# Recognition of SdhE by an antibody Fv

SdhE is an assembly factor that helps attach FAD to succinate dehydrogenase; the target here comes from Alphaproteobacteria. The site combines helical surface, a short loop and the C-terminal tail, mixing charged and hydrophobic side chains.

Target sequence: MTLDHMRLPGNRQAGGKMEEHEERLRKLRMRSWRRGIKEMDLILGPFSDSEIEAMSPADLDLYEVLLNENDQDLYPWITARFSGNHPGPEQFSALLDRVADFARDRLAKKN

Starting Fv: VH: QVQLQESGPGLVAPSQSLSITCTVSGFSLTKSTYNWVRQPPGKGLEWLGMILILGLILYNSALKSRLSISKDNSKSQVFLKMNSLHTDDTARYYCARVQRADSDYWGQGTTVTVSS VL: DIVLTQSPASLSASVGETVTITCRASGNIPFAVAWYQQKQGKSPQLLVYYTDILFDGVPSRFSGSGSGTQYSLKINSLQPDDFGSYYCQHEYLDETFGGGTKLEIK

In silico complex, binder last:
Amino acid sequence: MTLDHMRLPGNRQAGGKMEEHEERLRKLRMRSWRRGIKEMDLILGPFSDSEIEAMSPADLDLYEVLLNENDQDLYPWITARFSGNHPGPEQFSALLDRVADFARDRLAKKN
Amino acid sequence: QVQLQESGPGLVAPSQSLSITCTVSGFSLTKSTYNWVRQPPGKGLEWLGMILILGLILYNSALKSRLSISKDNSKSQVFLKMNSLHTDDTARYYCARVQRADSDYWGQGTTVTVSS
Amino acid sequence: DIVLTQSPASLSASVGETVTITCRASGNIPFAVAWYQQKQGKSPQLLVYYTDILFDGVPSRFSGSGSGTQYSLKINSLQPDDFGSYYCQHEYLDETFGGGTKLEIK
Repeated sequence: MTLDHMRLPGNRQAGGKMEEHEERLRKLRMRSWRRGIKEMDLILGPFSDSEIEAMSPADLDLYEVLLNENDQDLYPWITARFSGNHPGPEQFSALLDRVADFARDRLAKKN
Repeated sequence: QVQLQESGPGLVAPSQSLSITCTVSGFSLTKSTYNWVRQPPGKGLEWLGMILILGLILYNSALKSRLSISKDNSKSQVFLKMNSLHTDDTARYYCARVQRADSDYWGQGTTVTVSS
Repeated sequence: DIVLTQSPASLSASVGETVTITCRASGNIPFAVAWYQQKQGKSPQLLVYYTDILFDGVPSRFSGSGSGTQYSLKINSLQPDDFGSYYCQHEYLDETFGGGTKLEIK
């Protein structure tokens, strides 16, 4: 349960796809920023803030499924790509490449 | 129960290096991110860098050429090294364990004075 | 690099008043803002993270808000224990702090 629900405004009109989409994006950003380890916050959080609004519906669905994976799996899947290796499930391969490309430049600047 | 305690040299000459050790007790070093923050006398907080759970290290970009952060899990210690000291590096240096939604622990800090 | 500018730099207020401290970012930092309190001679303590999530044990009279480049910390019904310095921090690109706001008793 994210805290975003607790700060929602009063009653809304039912059925708006735009409102439903915006709420989905907000929940996905929160799930991206509140990981079990800080390393994953710094990888997924900024990626979500920058990239998910423009994703196709299919890519957004896949991103949501990726967020269900454990950080112990996600971290090596993503960071191995910094060295040219591409581990992890094939269904995530292109998405993991995209996440890794986004993270590499950011983390290299700070490292 | 969790305690962080910084120890450092106190007084250091310009152009030398400082090394500060953060000793952690009451918690496993391998399960937390550790930050280094400093505060010059009468001034605000300045983030120096952090060492993350899986070993990623991030630095304040303005200072990164002079900083080194490391840890020794077997000794429950986190280390800060800063080279090429200036008098402007005079400050209270803190280590902090910050785990969002869980806990926020800071050491009491150690003062380092850079003076001829 | 993103620079955080806090205002005001100092503020005098009486017990029972409501105050607002602001933090302006030089670039967009969507929701990745934390607020710290530091009492004289003590280490900083986390109050708020991710714009408006209160850290455990923080009284509900503290609240955070904002988006984009403008963020605020509001303190309702000031108590004697609230006087001290306040810092915003962004978590978007690095962990940079704002310059601080000193809150003094009037």

All structures and effects on binding described here come from computational prediction, not from laboratory tests. Numbering is sequential along each chain. Binder residues are labelled heavy-chain or light-chain, and all others belong to the target.

Initially, heavy-chain CDR-H2 lies against Ile37, Lys38, Glu39, Tyr75 and the tail. The light chain covers Met30, Trp33 and Pro46, while light-chain Glu91 and Glu95 pair with Lys38. Each design is built on, and compared with, the best so far, called the template.

## Light-chain A32R

When A32R is put into the light chain, predicted affinity rises. The alanine in CDR-L1 only rests against target Trp33. Arginine keeps that contact, hydrogen-bonds to the Trp33 backbone and forms a salt bridge with Asp41. A long side chain with a cationic tip plausibly suits this pairing of aromatic ring and carboxylate. This design becomes the template.

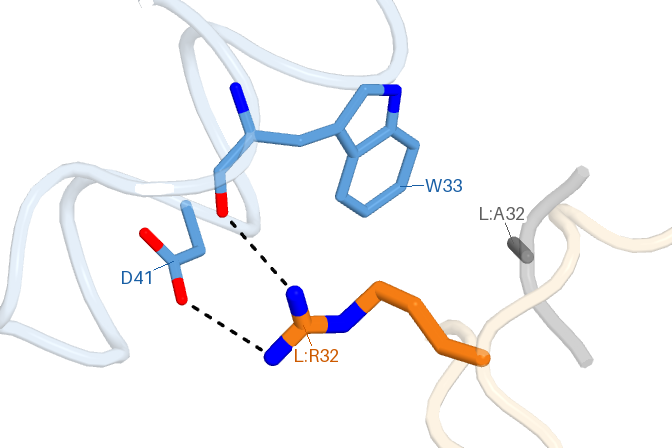
Light-chain A32R beside Trp33 and Asp41, with the old side chain gray, the new one orange and target residues blue. The close-ups each come from a single predicted structure, whose polar contacts are dashed; the text goes by what most predictions agree on, which may be fewer bonds.

## Heavy-chain L52R with light-chain R32Y/Y92E

Introduced into the template, these mutations produce a large predicted loss in binding. No reliable pose emerges, so only the old contacts offer clues. Heavy-chain Leu52 lies against Lys38 and Glu39, where arginine could meet a like charge. Light-chain Tyr32 cannot form the Asp41 salt bridge, and light-chain Glu92 removes a ring from Trp33 and Pro46. Any of these could contribute.

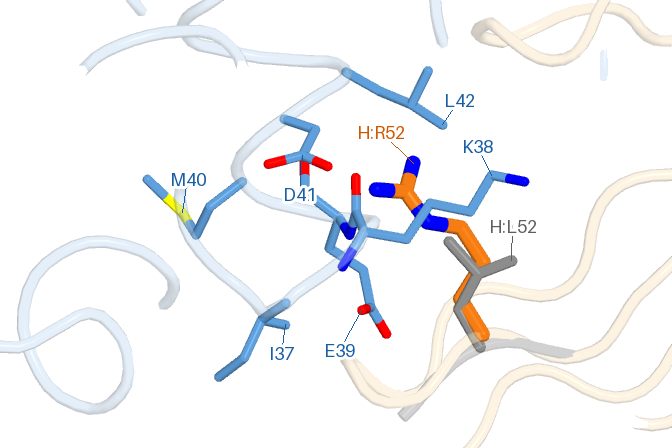
Heavy-chain L52R laid onto the earlier pose, near target Ile37 through Leu42.

## Heavy-chain L54T/G55L with light-chain D94A

The binder carrying these mutations is predicted to fall far short of the template, and cannot be placed with confidence. In the template, heavy-chain Leu54 contacts Ile37, Glu39 and Tyr75, and the backbone of heavy-chain Gly55 hydrogen-bonds to Glu39. Replacing glycine may strain this loop, while light-chain Ala94 forfeits a salt bridge to Lys110. The effects cannot be separated.

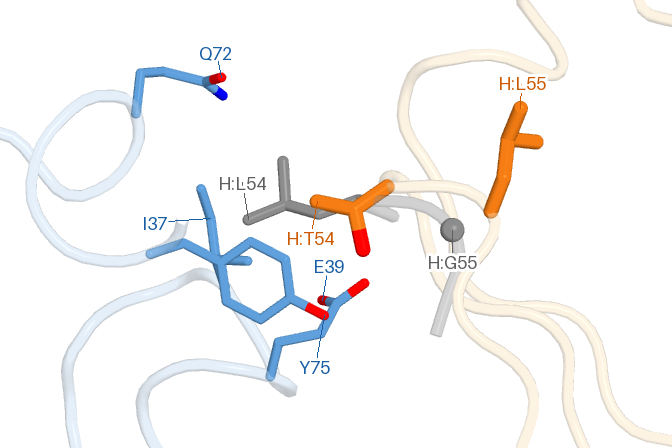
Heavy-chain L54T/G55L laid onto the earlier pose, near target Ile37, Glu39, Gln72 and Tyr75.

## Heavy-chain L54I/Y59W with light-chain L93V

Engineered into the template, these mutations loosen modelled binding. The pose shifts, and heavy-chain Ile54 meets Tyr75, Thr79 and Phe82, giving up the leucine's contacts with Ile37 and Glu39. Heavy-chain Trp59 stays against Asn111 but loses the backbone hydrogen bond to Lys110. Light-chain Val93 trades contact with Arg106 for a backbone hydrogen bond to Lys110. No one mutation can be blamed.

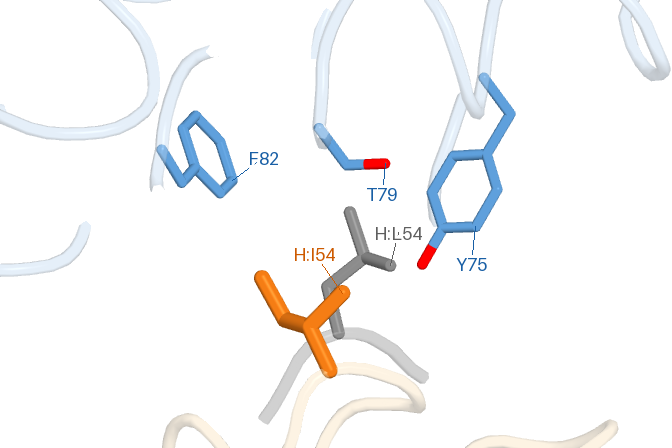
Heavy-chain L54I with target Tyr75, Thr79 and Phe82, the old binder laid onto the new pose.

## Heavy-chain L54S with light-chain R32G/E91D

The predicted verdict on this combination is a loss. In a shifted pose, heavy-chain Ser54 hydrogen-bonds to Glu39 and Tyr75 but lacks the leucine's hydrophobic contacts. Light-chain Gly32 lets go of Trp33 and Asp41. Light-chain Asp91 keeps the Lys38 salt bridge but sits near Asp41, a repulsion that may matter more with the arginine gone.

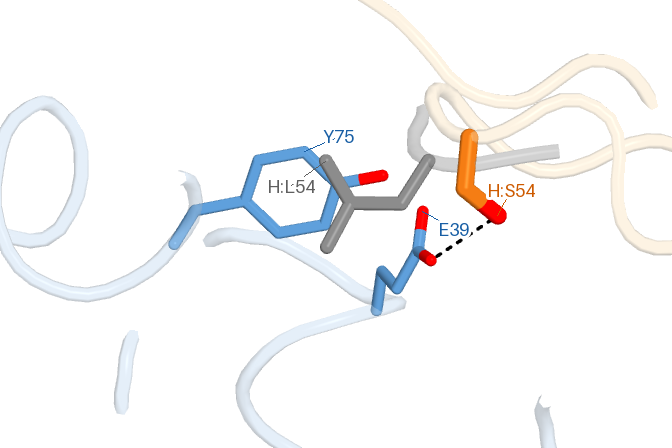
Heavy-chain L54S with target Glu39 and Tyr75, the old binder laid onto the new pose.

## Heavy-chain L56K with light-chain P30R/L93Y

This variant is expected to engage the target far less strongly than the template, and has no dependable pose. Nonpolar residues are replaced throughout: heavy-chain Leu56 against Glu39 and Leu107, light-chain Pro30 against Trp33, and light-chain Leu93 against Arg106. The added positive charges may be unwelcome at a site already bearing lysines and arginines.

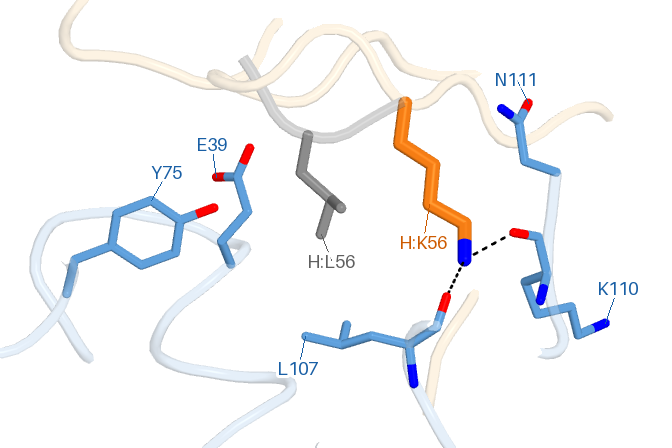
Heavy-chain L56K near target Glu39, Tyr75, Leu107, Lys110 and Asn111.

## Light-chain D52L

When D52L is put into the light chain, predicted affinity holds about level. Neither residue makes a persistent target contact from this CDR-L2 position, which probably explains the indifference. Light-chain Phe31 gains a contact with target Leu3, without evident benefit. The template keeps the aspartate.

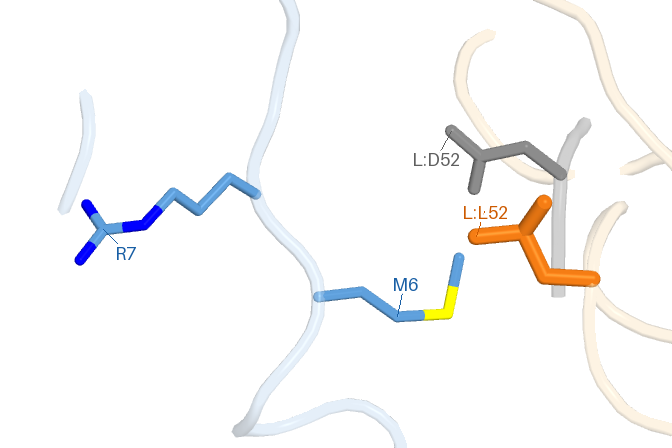
Light-chain D52L near target Met6 and Arg7.

## Light-chain R32Q

Introduced into the template, R32Q produces a predicted loss in binding. Glutamine still lies against Trp33, but the backbone hydrogen bond and Asp41 salt bridge disappear. The pose shifts, and several bonds to Lys110 also go. Arginine's charge and reach thus appear to matter beyond simply covering the tryptophan.

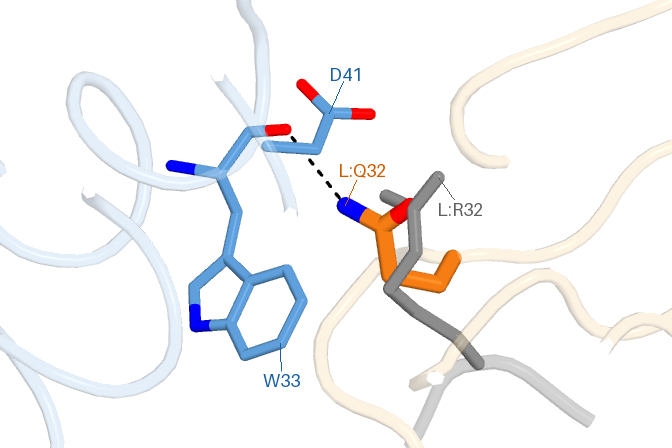
Light-chain R32Q with target Trp33 and Asp41.

## Light-chain E91V

The binder carrying E91V underperforms the template in the prediction. The CDR-L3 glutamate forms a salt bridge with Lys38, whereas valine only grazes that lysine. Light-chain Arg32 also loses its hydrogen bond to Trp33. The likely lesson is that Lys38 needs a countercharge here.

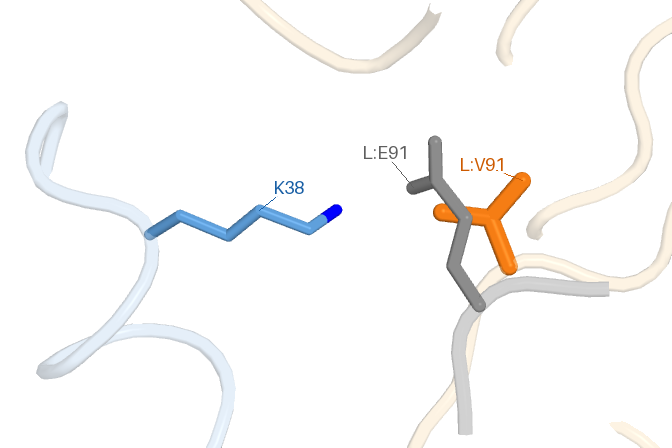
Light-chain E91V with target Lys38.

## Heavy-chain L52N/I53H/Y59E

Engineered into the template, these mutations greatly loosen modelled binding, leaving no trustworthy pose. In the template, heavy-chain Leu52 covers Lys38 and Glu39, while heavy-chain Ile53 and Tyr59 make backbone hydrogen bonds to Glu39 and Lys110, respectively. Polar replacements may remove the packing that holds this backbone in place, though their individual effects are unknown.

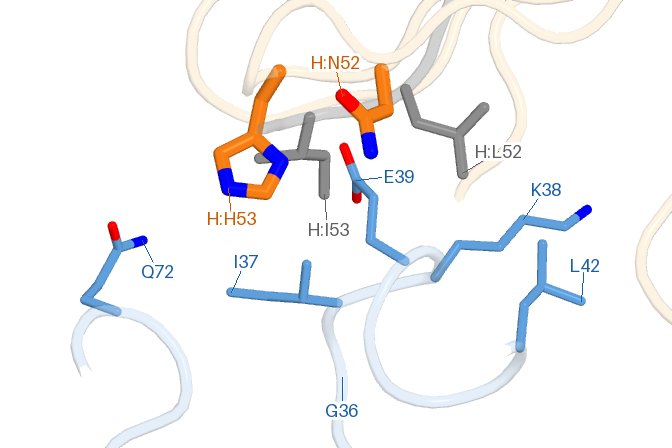
Heavy-chain L52N/I53H laid onto the earlier pose, near target Gly36 through Glu39, Leu42 and Gln72.

## Heavy-chain L56K

The predicted verdict on L56K alone is a large loss, with no reliable pose. This mutation is therefore enough to account for the earlier result with light-chain P30R/L93Y, leaving those mutations unjudged. Although Glu39 is close enough to suggest a salt bridge, the leucine's hydrophobic fit against Leu107 seems to be worth more.

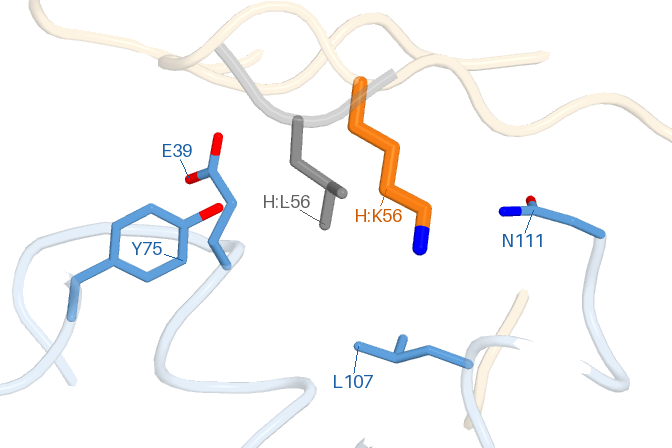
Heavy-chain L56K near target Glu39, Tyr75, Leu107 and Asn111.

## Heavy-chain L58Q

The L58Q variant is expected to engage the target less strongly than the template. Glutamine lies against Lys110 as leucine does, but neighboring CDR-H2 backbone hydrogen bonds to Glu39, Lys110 and Asn111 are lost. A new salt bridge from heavy-chain Arg100 to Asp41 does not compensate. Leucine may help seat the loop against the tail.

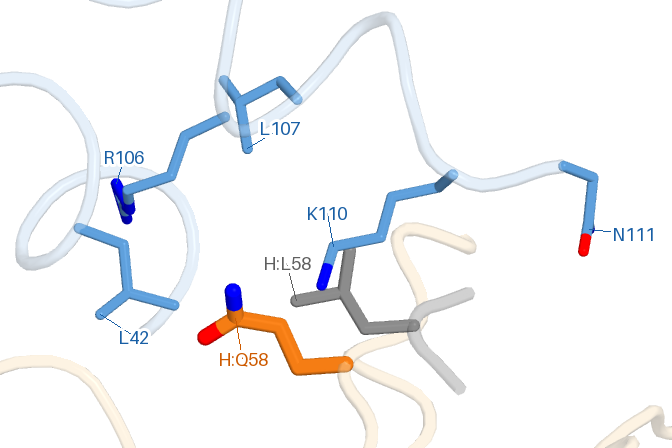
Heavy-chain L58Q near target Leu42, Arg106, Leu107, Lys110 and Asn111.

## Heavy-chain L56M with light-chain P30M/L93K

When these mutations are put into the binder, predicted affinity falls sharply and the pose becomes uncertain. Heavy-chain Met56 remains hydrophobic but lacks the branched shape that meets Leu107. Light-chain Met30 replaces a rigid proline beside Trp33, and light-chain Lys93 could repel Arg106. Which matters most is unresolved.

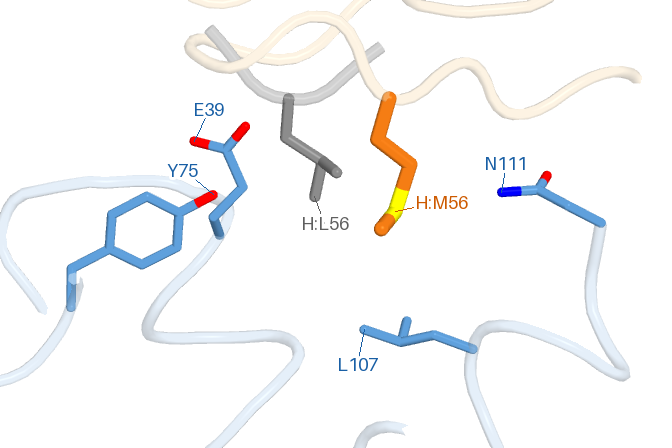
Heavy-chain L56M near target Glu39, Tyr75, Leu107 and Asn111.

## Heavy-chain L54I with light-chain I53E/E91D

Introduced into the template, these mutations produce a predicted gain in binding. The pose shifts. Heavy-chain Ile54 leaves the leucine's place by Ile37 and Glu39 for Thr79 and Phe82, while heavy-chain Leu52 and Leu58 gain contact with Leu107. Light-chain Glu53 forms a salt bridge with Arg34, where isoleucine has no lasting contact, and light-chain Asp91 preserves the Lys38 salt bridge.

Both L54I and E91D also occur in earlier, lower-ranked designs, so context evidently matters. The Arg34 pairing is a plausible contributor, but is not tested alone. All three mutations pass into the new template.

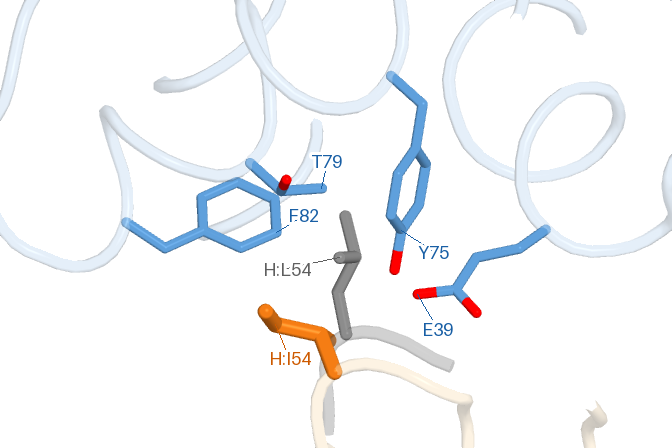
Heavy-chain L54I with target Glu39, Tyr75, Thr79 and Phe82, the old binder laid onto the new pose.

## Light-chain L93Y

The binder carrying L93Y is predicted to outperform the template. In the shifted pose, the leucine lies against Trp33 and Pro46. Tyrosine keeps both contacts and reaches Asp49 with a hydrogen bond, although the backbone bond to Lys110 goes. A ring tipped with a hydroxyl seems well suited to a hydrophobic patch with an acidic rim. Earlier, this mutation accompanied heavy-chain L56K, which could have masked any benefit. It now joins the template.

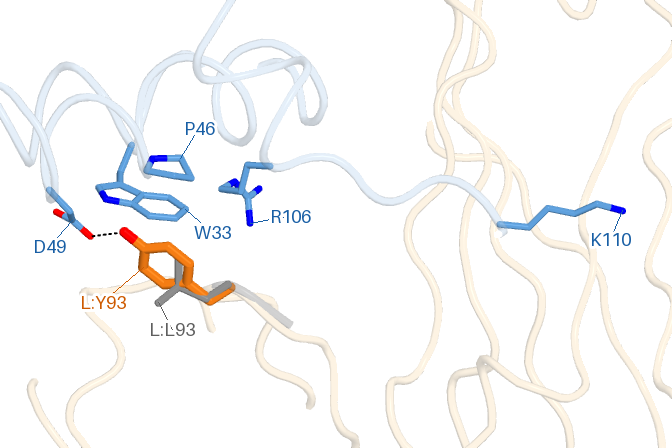
Light-chain L93Y with target Trp33, Pro46, Asp49, Arg106 and Lys110.

## Heavy-chain D102W

Engineered into the template, D102W loosens modelled binding. The CDR-H3 aspartate only brushes Lys38, and tryptophan finds no stable contact. Heavy-chain Arg100 loses its backbone hydrogen bond to Lys38, suggesting an indirect effect on the loop's shape.

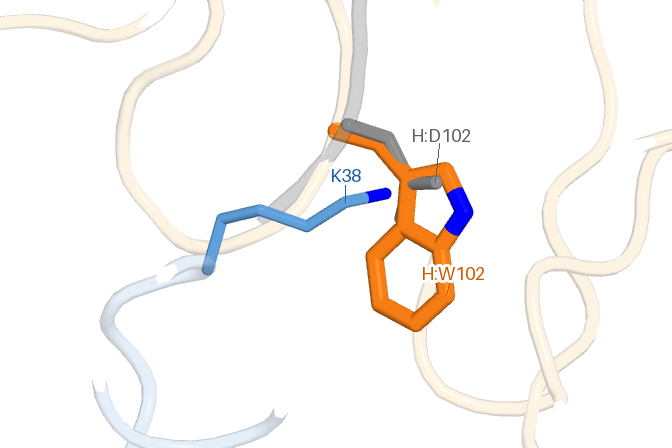
Heavy-chain D102W near target Lys38.

## Heavy-chain L56D/I57W with light-chain Y50H

The predicted verdict on this combination is a large loss. Light-chain Tyr50 spans Arg34, Gly36 and Asp41, hydrogen-bonding to the Gly36 backbone and to Asp41; the shorter histidine retains only Arg34. Heavy-chain Asp56 puts a charge against nonpolar Leu107 and Ala108, and heavy-chain Trp57, like the isoleucine, scarcely meets the tail. Y50H and L56D are the likelier causes, though neither is isolated.

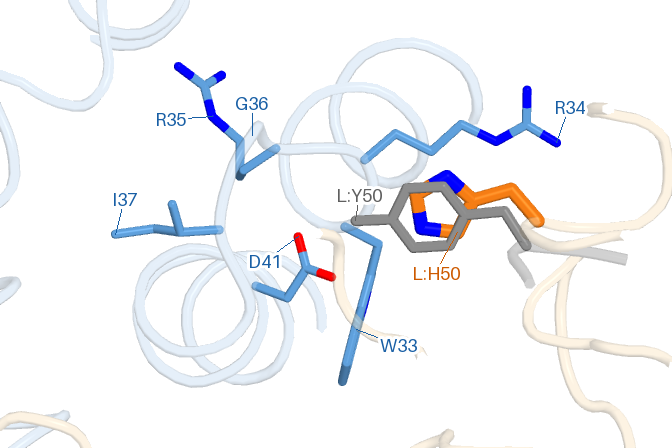
Light-chain Y50H with target Trp33 through Ile37 and Asp41.

## Heavy-chain I57V

The I57V variant is expected to engage the target about as strongly as the template. Isoleucine just skims Leu107 and valine just skims Asn111, so removing a methyl group here probably costs little. The template stays unchanged.

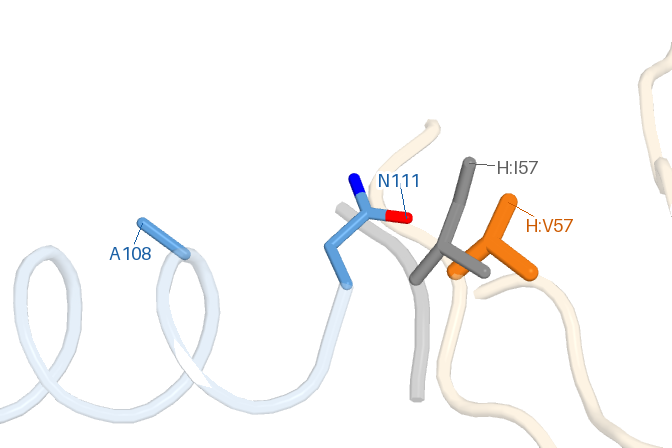
Heavy-chain I57V near target Ala108 and Asn111.

## The resulting Fv

The best design combines heavy-chain L54I with light-chain A32R/I53E/E91D/L93Y. It is predicted to bind far better than the starting Fv, with a confidently modelled interface.

Final sequence: VH: QVQLQESGPGLVAPSQSLSITCTVSGFSLTKSTYNWVRQPPGKGLEWLGMILIIGLILYNSALKSRLSISKDNSKSQVFLKMNSLHTDDTARYYCARVQRADSDYWGQGTTVTVSS VL: DIVLTQSPASLSASVGETVTITCRASGNIPFRVAWYQQKQGKSPQLLVYYTDELFDGVPSRFSGSGSGTQYSLKINSLQPDDFGSYYCQHDYYDETFGGGTKLEIK

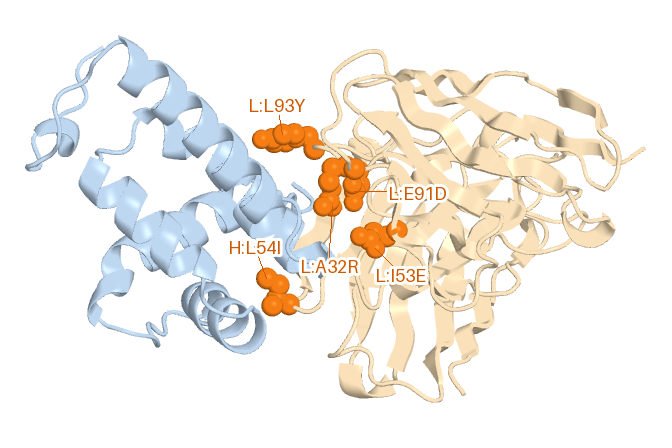
The final complex, with the target pale blue, the binder pale orange and side chains that differ from the start as orange spheres.

## What SdhE asks of a binder

The predictions favor complementary charges around the target's Trp33 to Asp41 segment. Light-chain Arg32 pairs with Asp41 while covering Trp33, light-chain Asp91 and Glu95 meet Lys38, and light-chain Asp52 and Glu53 face Arg34. Tyrosines suit places where packing and hydrogen bonding coincide: light-chain Tyr50 at Gly36 and Asp41, and light-chain Tyr92 and Tyr93 between Trp33 and Asp49.

On the heavy chain, the predictions favor branched hydrophobic residues, with heavy-chain Leu52 and Leu56 against Leu107 and heavy-chain Ile54 against Tyr75, Thr79 and Phe82. They disfavor lysine at heavy-chain 56, where no replacement appears in a successful design, as well as glutamine at heavy-chain 58, tryptophan at heavy-chain 102, and loss of charge at light-chain 32 or 91.